Client: The target is protein YaiI from Enterobacteriaceae: MAIWVDADACPNVIKEILFRAAERTQTPLTLVANQPLRVPPSRFIRTLRVEQGFDVADNEIVRQCAAGDLVITADIPLAAEVLAKGGAALNPRGERYSEATIRERLTMRDFYGDITGQRRSDRRPG

The starting design is a 63-residue minibinder: DSDEIIEELREFFEDVEDNFLKNLSPGGDDRAFRDFIKRFVRNLIRVLAELAKKKKKKKKKKK

The predicted pose of the binder on its target:
């Protein structure tokens, strides 16, 4: 069991909480980002820097995560792929993804995404 | 084992309370932040406990 984080969309307070969870439960935590991250020294916590680009971090997480892993992401297509592999996915705003909620959200996102042309709420914690 | 991870998760929640929640006021904007942190931590704990139970039951770490 390991935790993967799409760190570019993750609030700093959530990263701090995840650092503590990884230490307390001795769970490997990998934060994937296209920019440098500051993390505490720990044998359980590492960063994975990827190239800047659309879907680069997402593709890397899907490639490396395994069944029984947890992925922290605001990206619905990524969460869907994680669930399909037998992992779990959690939104950094606290929502747990399920196959049913993913299907519903993809339908609504695709419809309104075409109309609005953006993901306006992916950075709002409250 | 799963009992050990449950205790680890309890200690993690106490650590979050001590370091992220105890200095918040009981109302106002702090209420929304407290609810947000608690929701995330609750769901994180549930998921980690579920994954740990599933892993312990399916995996042969020892005979």
């Amino acid at each position: 069991m390991a935790i993967w984080v799409d760190a570019d969309a993750c609030p700093n307070v959530i990263k701090e909480i995840l650092f503590r969870a990884a230490e307390r439960t001795q769970t490997p935590l990998t934060l994937v980002a296209n920019q440098p991250l500051r993390v505490p020294p720990s044998r359980f916590i590492r960063t994975l820097r990827v190239e800047q680009g659309f879907d680069v971090a997402d593709n890397e997480i899907v490639r490396q995560c395994a069944a029984g892993d947890l992925v922290i992401t605001a990206d619905i297509p990524l969460a869907a792929e994680v669930l399909a592999k037998g992992g779990a996915a959690l939104n950094p705003r606290g929502e747990r993804y399920s196959e049913a909620t993913i299907r519903e959200r993809l339908t609504m996102r695709d419809f309104y995404g075409d109309i609005t042309g953006q993901r306006r709420s992916d950075r709002r914690p409250g | 084992d799963s009992d050990e991870i449950i205790e680890e998760l309890r200690e993690f929640f106490e650590d979050v309370e001590d370091n992220f929640l105890k200095n918040l006021s009981p109302g106002g904007d702090d209420r929304a932040f407290r609810d947000f942190i608690k929701r995330f931590v609750r769901n994180l704990i549930r998921v980690l406990a579920e994954l740990a139970k599933k892993k312990k039951k399916k995996k042969k770490k020892k005979k």

How does it sit?

Consultant: Every structure and outcome here is computed rather than measured. The binder's first helix lays Phe12 and Phe20 along the target helix spanning Val13 to Thr25, while its Asp15 forms salt bridges with target Arg20 and Arg24. Its second helix sets Phe40, Leu44, Val47, Leu48 and Leu51 against a hydrophobic target surface that includes Leu18, Leu70 and Leu90.

Client: In the binder's second helix, Phe36 touches target Ile14 and Arg93, and Ile37 touches target Val13 and Ile17. Does binding get worse or better with F36E+I37W?

Consultant: Far worse, the prediction says. Glu36 forms a salt bridge with target Arg93 but leaves Ile14, and Trp37 keeps only target Ile17. The charge pair probably cannot repay the lost hydrophobic contact, though either change could be responsible.

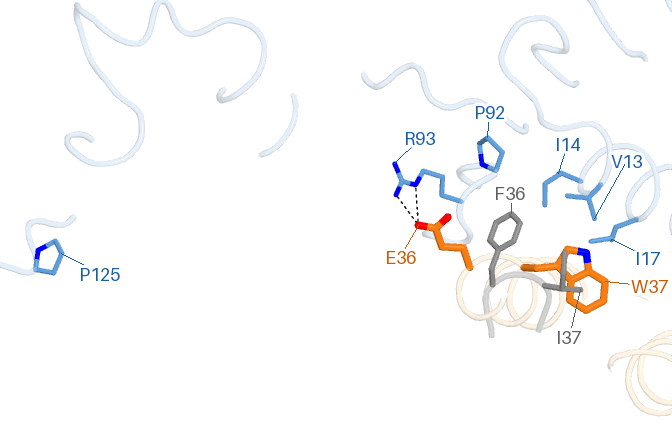
F36E+I37W near target Val13, Ile14, Ile17 and Arg93, with old side chains gray, new ones orange and target residues blue. Throughout, dashed lines are the polar contacts of just the one model drawn; a bond that most other predictions lack is treated as absent in the text.

Client: Binder Glu8 rests against target Thr25, and binder Glu50 pairs with target Arg96. What does E8L+E50Y do to binding?

Consultant: Nothing notable; predicted binding holds steady, and the starting design remains the current lead. Leu8 still meets target Thr25, while Tyr50 only grazes target Arg96, suggesting that this salt bridge is dispensable.

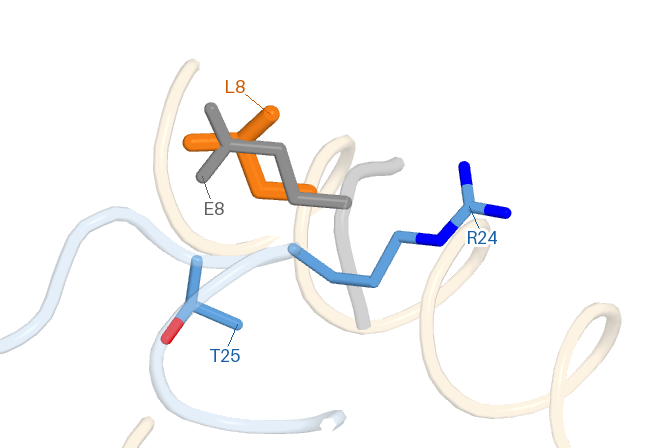
E8L beside target Arg24 and Thr25.

Client: Binder Leu44 contacts target Leu18 and Leu90; binder Leu51 contacts target Met1, Gly68, Leu70 and Ala88. Characterise the effect of L44D+L51V.

Consultant: Very unfavourable: modelled binding suffers badly, and the binder cannot be placed reliably. Burying a charged aspartate among leucines is a likely cost, although the shorter valine may contribute.

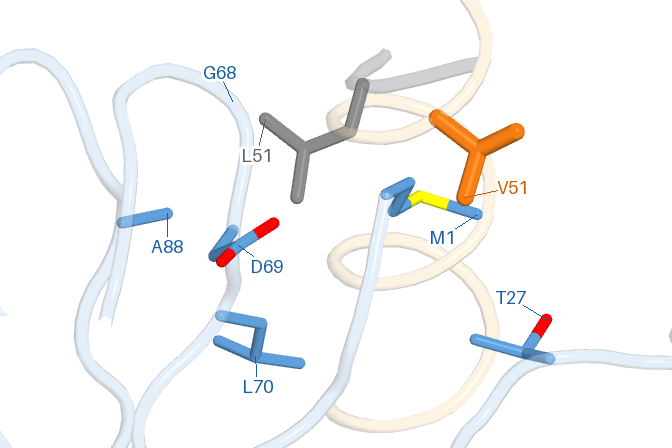
L51V, overlaid on the earlier pose, near target Met1, Gly68, Leu70 and Ala88.

Client: Is F40G+L44I deleterious? Binder Phe40 reaches target Ile14, Ile17, Leu18, Leu90, Pro92 and Gly94, sharing both leucines with binder Leu44.

Consultant: Yes, severely so in the prediction, with no dependable binding position. Glycine removes the central ring and tends to destabilise helices, a plausible cause that cannot be separated from the effect of Ile44.

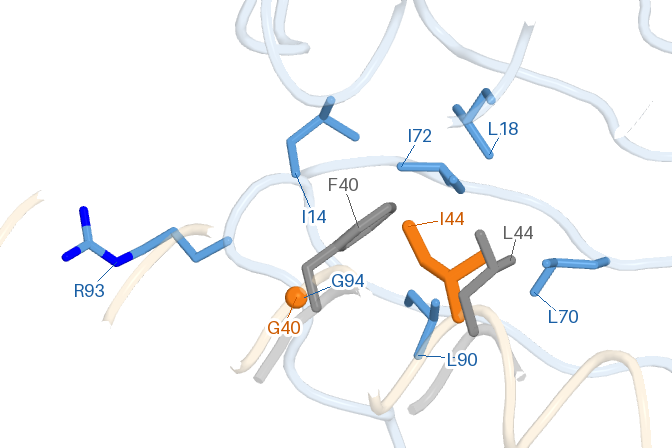
F40G+L44I among target Ile14, Leu18, Ile72 and Leu90.

Client: Binder Val47 touches target Leu70 and Arg96, and binder Lys55 just brushes target Met1. Is binding worse or better with V47I+K55E?

Consultant: Better, as modelled, so both changes enter the current lead. Ile47 keeps valine's partners and adds target Leu90, binder Phe40 gains target Ile72, and Glu55 stays marginal. Isoleucine's extra carbon may fill spare hydrophobic space, though its contribution is not isolated.

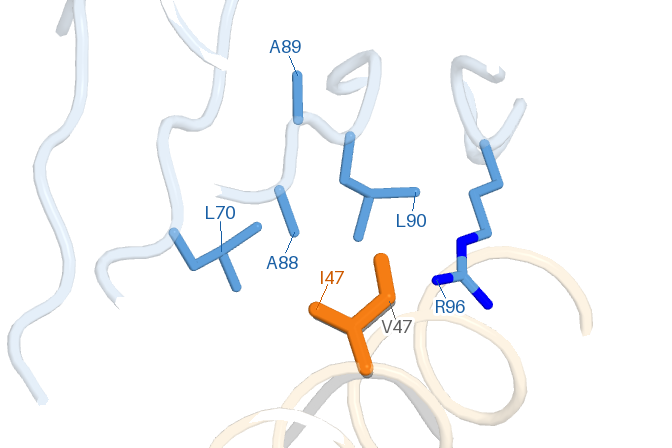
V47I beside target Leu70, Leu90 and Arg96.

Client: Binder Asp15 bridges target Arg20 and Arg24, while binder Glu17 has no regular partner. What does D15E+E17T do?

Consultant: It greatly weakens predicted binding. Neither new residue holds a target contact, and binder Phe12 loses target Ile17 and Ala21. Glutamate keeps the charge, so its extra length may spoil the fit; threonine could also unsettle the helix.

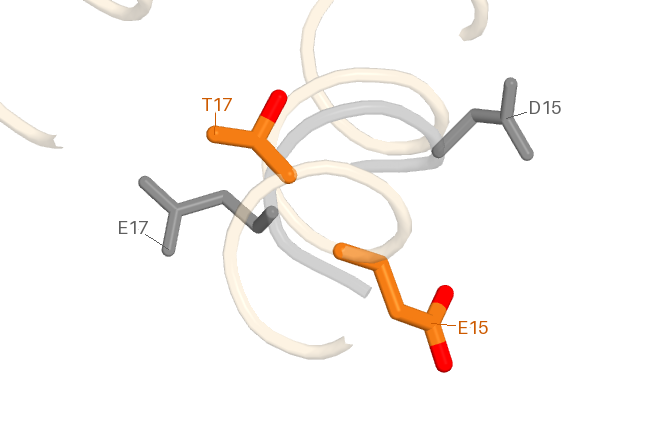
D15E+E17T, with the old binder overlaid on the new pose.

Client: Binder Glu7, in the first helix, and Ala32, in the second, make no lasting target contact. How would you characterise E7R+A32R?

Consultant: Favourable: computed binding improves, and both changes join the current lead. Neither arginine settles against the target, so the contacts do not explain the gain.

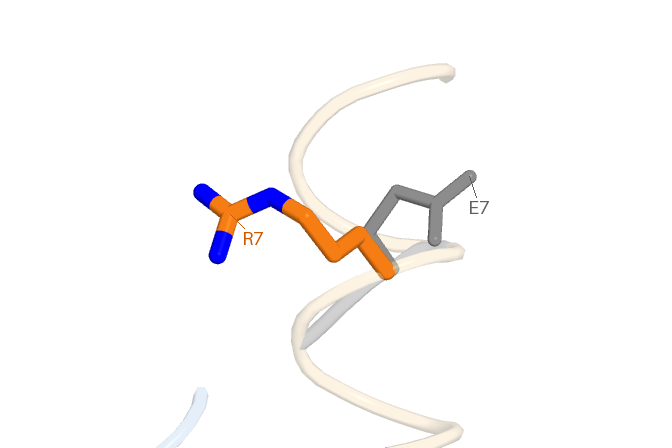
E7R, with no target residue near enough to draw.

Client: Binder Asp15 holds target Arg20 and Arg24, and binder Val16 skims target Ile17. Is D15E+V16L deleterious?

Consultant: Yes, it is predicted to be strongly deleterious. Leu16 now rests against target Ile17, but Glu15 bridges only to target Arg24. Both designs with Glu15 fare badly, suggesting that the shorter aspartate better suits the arginine pair, though neither tests it alone.

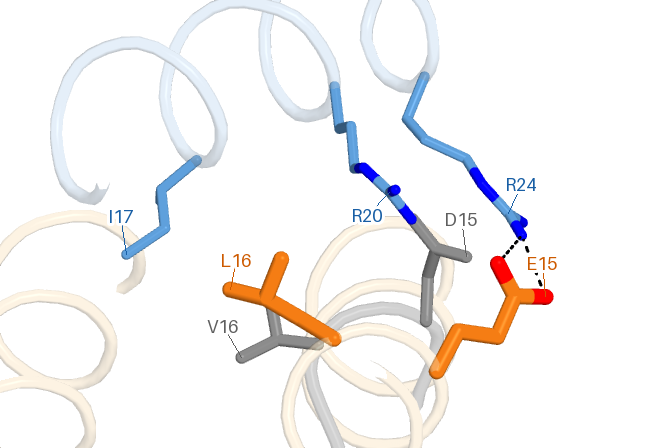
D15E+V16L near target Ile17, Arg20 and Arg24.

Client: Binder Asn19 touches target Arg20, and binder Phe36 lies against target Ile14 and Arg93. Does N19E+F36T make binding worse or better?

Consultant: Much worse, by prediction. Glu19 gains a salt bridge to target Arg20, while Thr36 keeps target Arg93 but loses Ile14. Again, a new charge pair apparently fails to make up for removing the ring at binder position 36.

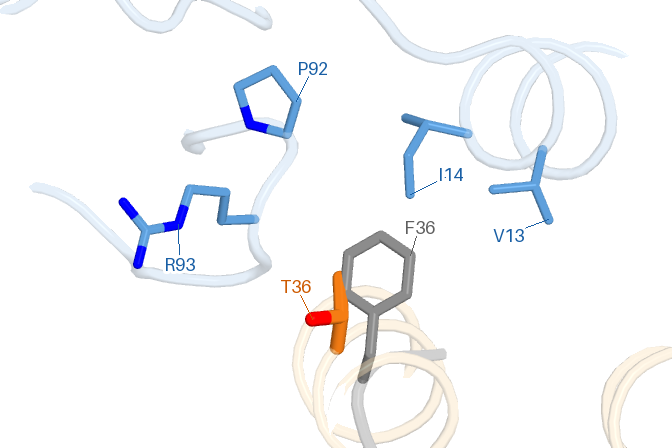
F36T near target Ile14, Pro92 and Arg93.

Client: Binder Phe12 covers target Ile17, Arg20, Ala21 and Arg24; binder Phe20 covers target Val13, Glu16, Ile17 and Arg20. What does F12L+F20I do?

Consultant: It weakens modelled binding. Leu12 loses target Ile17, and Ile20 loses target Val13 and Arg20. Both remain hydrophobic, but they probably cover this helix less fully than the broad rings do.

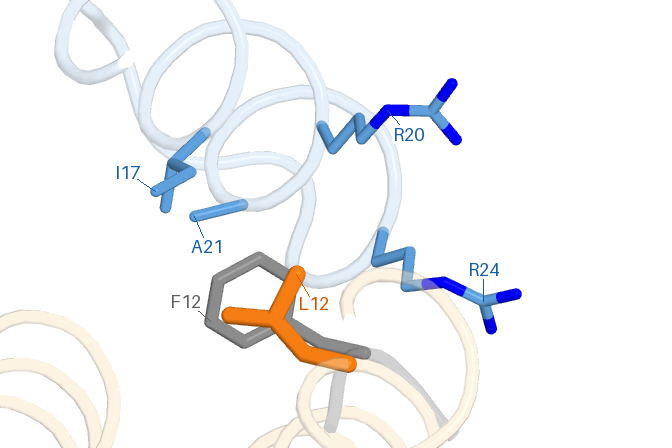
F12L against target Ile17, Arg20, Ala21 and Arg24.

Client: Binder Leu48 meets target Met1 and Ile3, and binder Leu51 meets target Met1, Gly68, Leu70 and Ala88. Characterise L48F+L51F.

Consultant: Unfavourable: expected binding falls sharply. Phe48 adds target Thr25, Phe51 loses target Leu70, and the distant binder Asp15 loses some contact with the target arginines. The bulkier rings may shift the whole binder.

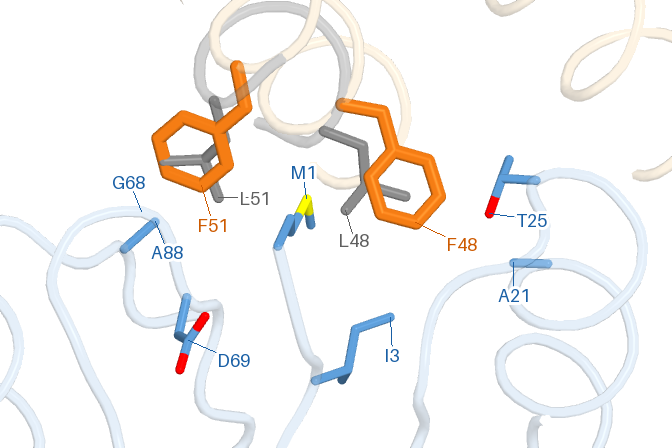
L48F+L51F near target Met1, Ile3, Thr25 and Ala88.

Client: Is L9F+L48V deleterious? Binder Leu9 touches target Thr25, and binder Leu48 touches target Met1 and Ile3.

Consultant: Yes, predicted binding is far weaker. Phe9 keeps target Thr25, but Val48 no longer reaches target Ile3. Leucine may be the best-fitting size at 48, although both replacements come with a second change.

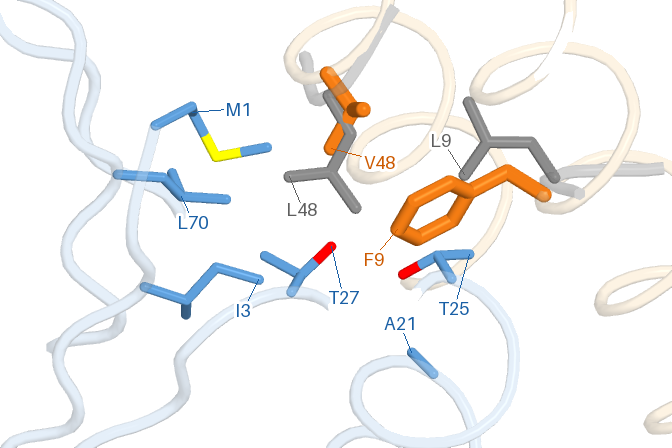
L9F+L48V near target Met1, Ile3 and Thr25.

Client: Binder Leu44 sits on target Leu18 and Leu90, and binder Leu51 on the patch around target Leu70. Is L44N+L51R worse or better?

Consultant: Far worse, as computed, and no trustworthy arrangement emerges. As with Asp44 earlier, polar groups probably give up water here without finding good partners on the hydrophobic surface.

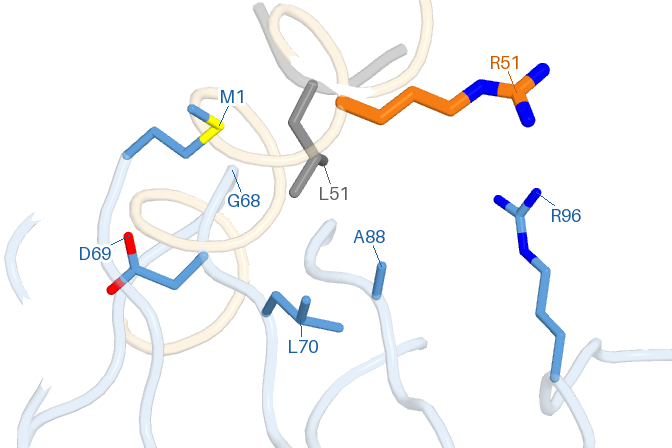
L51R, overlaid on the earlier pose, near target Met1, Asp69, Leu70 and Arg96.

Client: Binder Asp15 pairs with target Arg20 and Arg24, and binder Phe20 spans target Val13, Glu16, Ile17 and Arg20. What does D15Q+F20E do?

Consultant: It weakens predicted binding drastically. Gln15 has no stable partner. Glu20 bridges to target Arg20, but gives up the hydrophobic contacts and sits near the negative target Glu16. Lost packing, repulsion and the missing aspartate could all contribute.

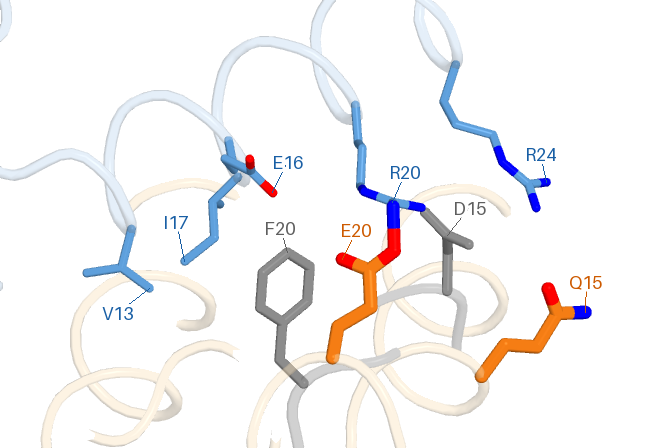
D15Q+F20E near target Glu16, Ile17, Arg20 and Arg24.

Client: Binder Ile47 contacts target Leu70, Leu90 and Arg96, while binder Glu55 hardly reaches target Met1. Characterise I47Y+E55D.

Consultant: Highly unfavourable in the prediction. Tyr47 hydrogen-bonds to the backbone of target Gly68 and Asp69 but leaves Leu90 and Arg96, and Asp55 holds no contact. Binder Asp15 also loses its bridge to target Arg24. Tyrosine may be too large for the space isoleucine fills.

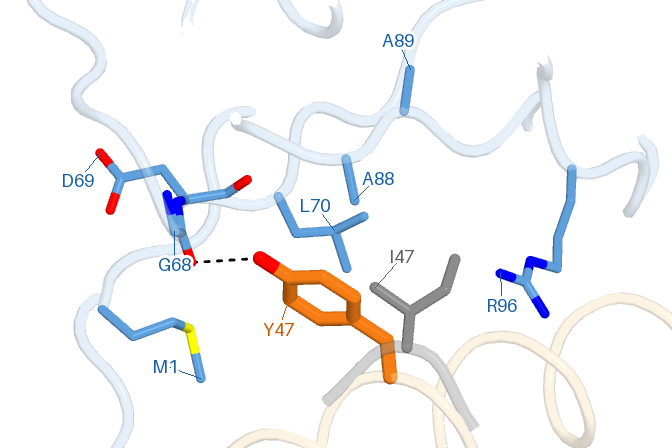
I47Y near target Gly68, Asp69, Leu70 and Ala88.

Client: Binder Ile37 leans on target Val13 and Ile17, and binder Glu50 pairs with target Arg96. Is I37Y+E50D deleterious?

Consultant: Yes, modelled binding drops steeply. Asp50 preserves the salt bridge, whereas Tyr37 trades target Ile17 for Ile14. Together with the Trp37 design, this hints that large aromatics fit poorly there.

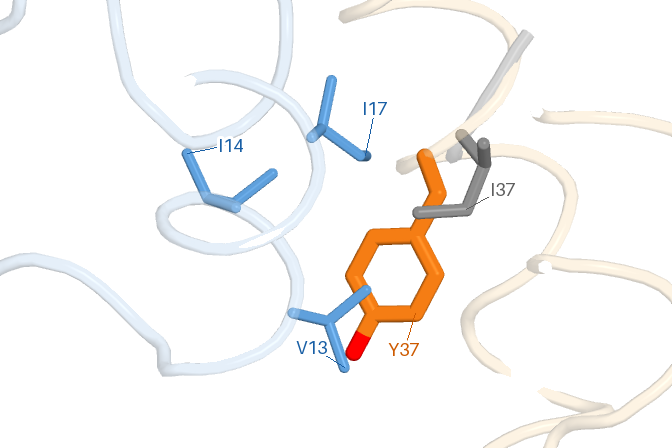
I37Y beside target Val13, Ile14 and Ile17.

Client: Binder Ile47 lies against target Leu70 and Leu90, and shares target Arg96 with binder Glu50. Does binding get worse or better with I47Q+E50V?

Consultant: Worse, according to the prediction. Gln47 touches target Leu70 and Ala88 but misses Leu90, Val50 has no consistent partner, and binder Arg46 sits near the similarly charged target Arg96. Since the Tyr50 design tolerates losing the salt bridge, polar glutamine is the likelier cause.

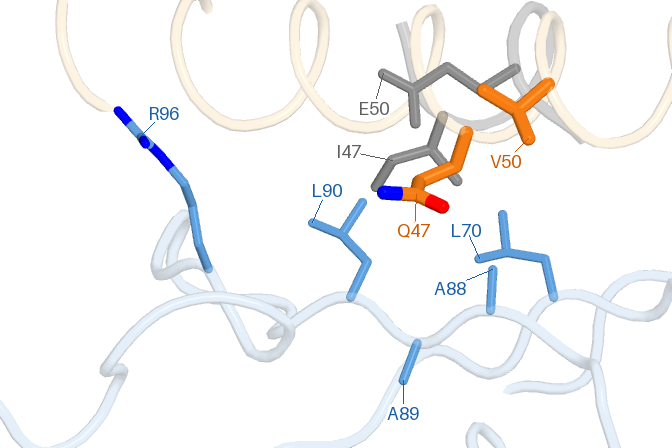
I47Q+E50V near target Leu70, Ala88, Leu90 and Arg96.

Client: Which design is best overall?

Consultant: The current lead, carrying E7R+A32R+V47I+K55E. It is predicted to bind better than the start, with a confidently modelled interface. Its sequence is: DSDEIIRELREFFEDVEDNFLKNLSPGGDDRRFRDFIKRFVRNLIRILAELAKKEKKKKKKKK

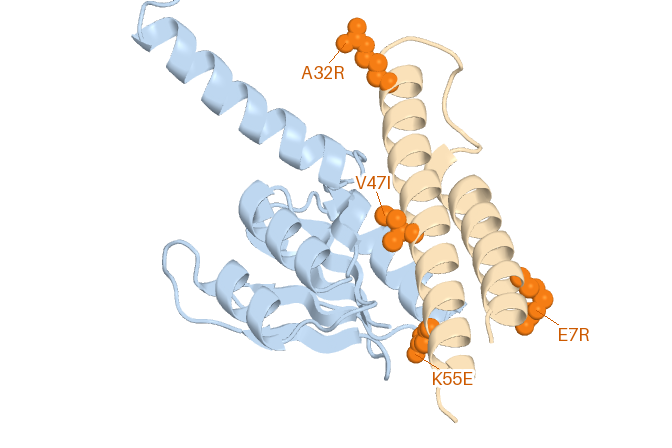
The whole complex, with the target pale blue, the binder pale orange and side chains that differ from the start as orange spheres.

Client: What does this target want from a binder?

Consultant: Because the changes come in pairs, preferences at single positions are inferences. The predictions favour a hydrophobic second helix on the binder: phenylalanines at 36 and 40, leucines at 44, 48 and 51, and isoleucines at 37 and 47, the latter reaching target Leu90. On the binder's first helix, they favour rings at 12 and 20 around target Ile17, and aspartate at 15 to engage both target Arg20 and Arg24. Binder positions 8 and 50 appear more tolerant, while Arg7 and Arg32 help as a pair for reasons the contacts leave open.

The predictions disfavour polar or charged residues on the hydrophobic face, smaller replacements for the interface phenylalanines, and aromatics at binder positions 37, 47, 48 and 51. Above all, they favour preserving a close hydrophobic fit over trading it for a new salt bridge or hydrogen bond.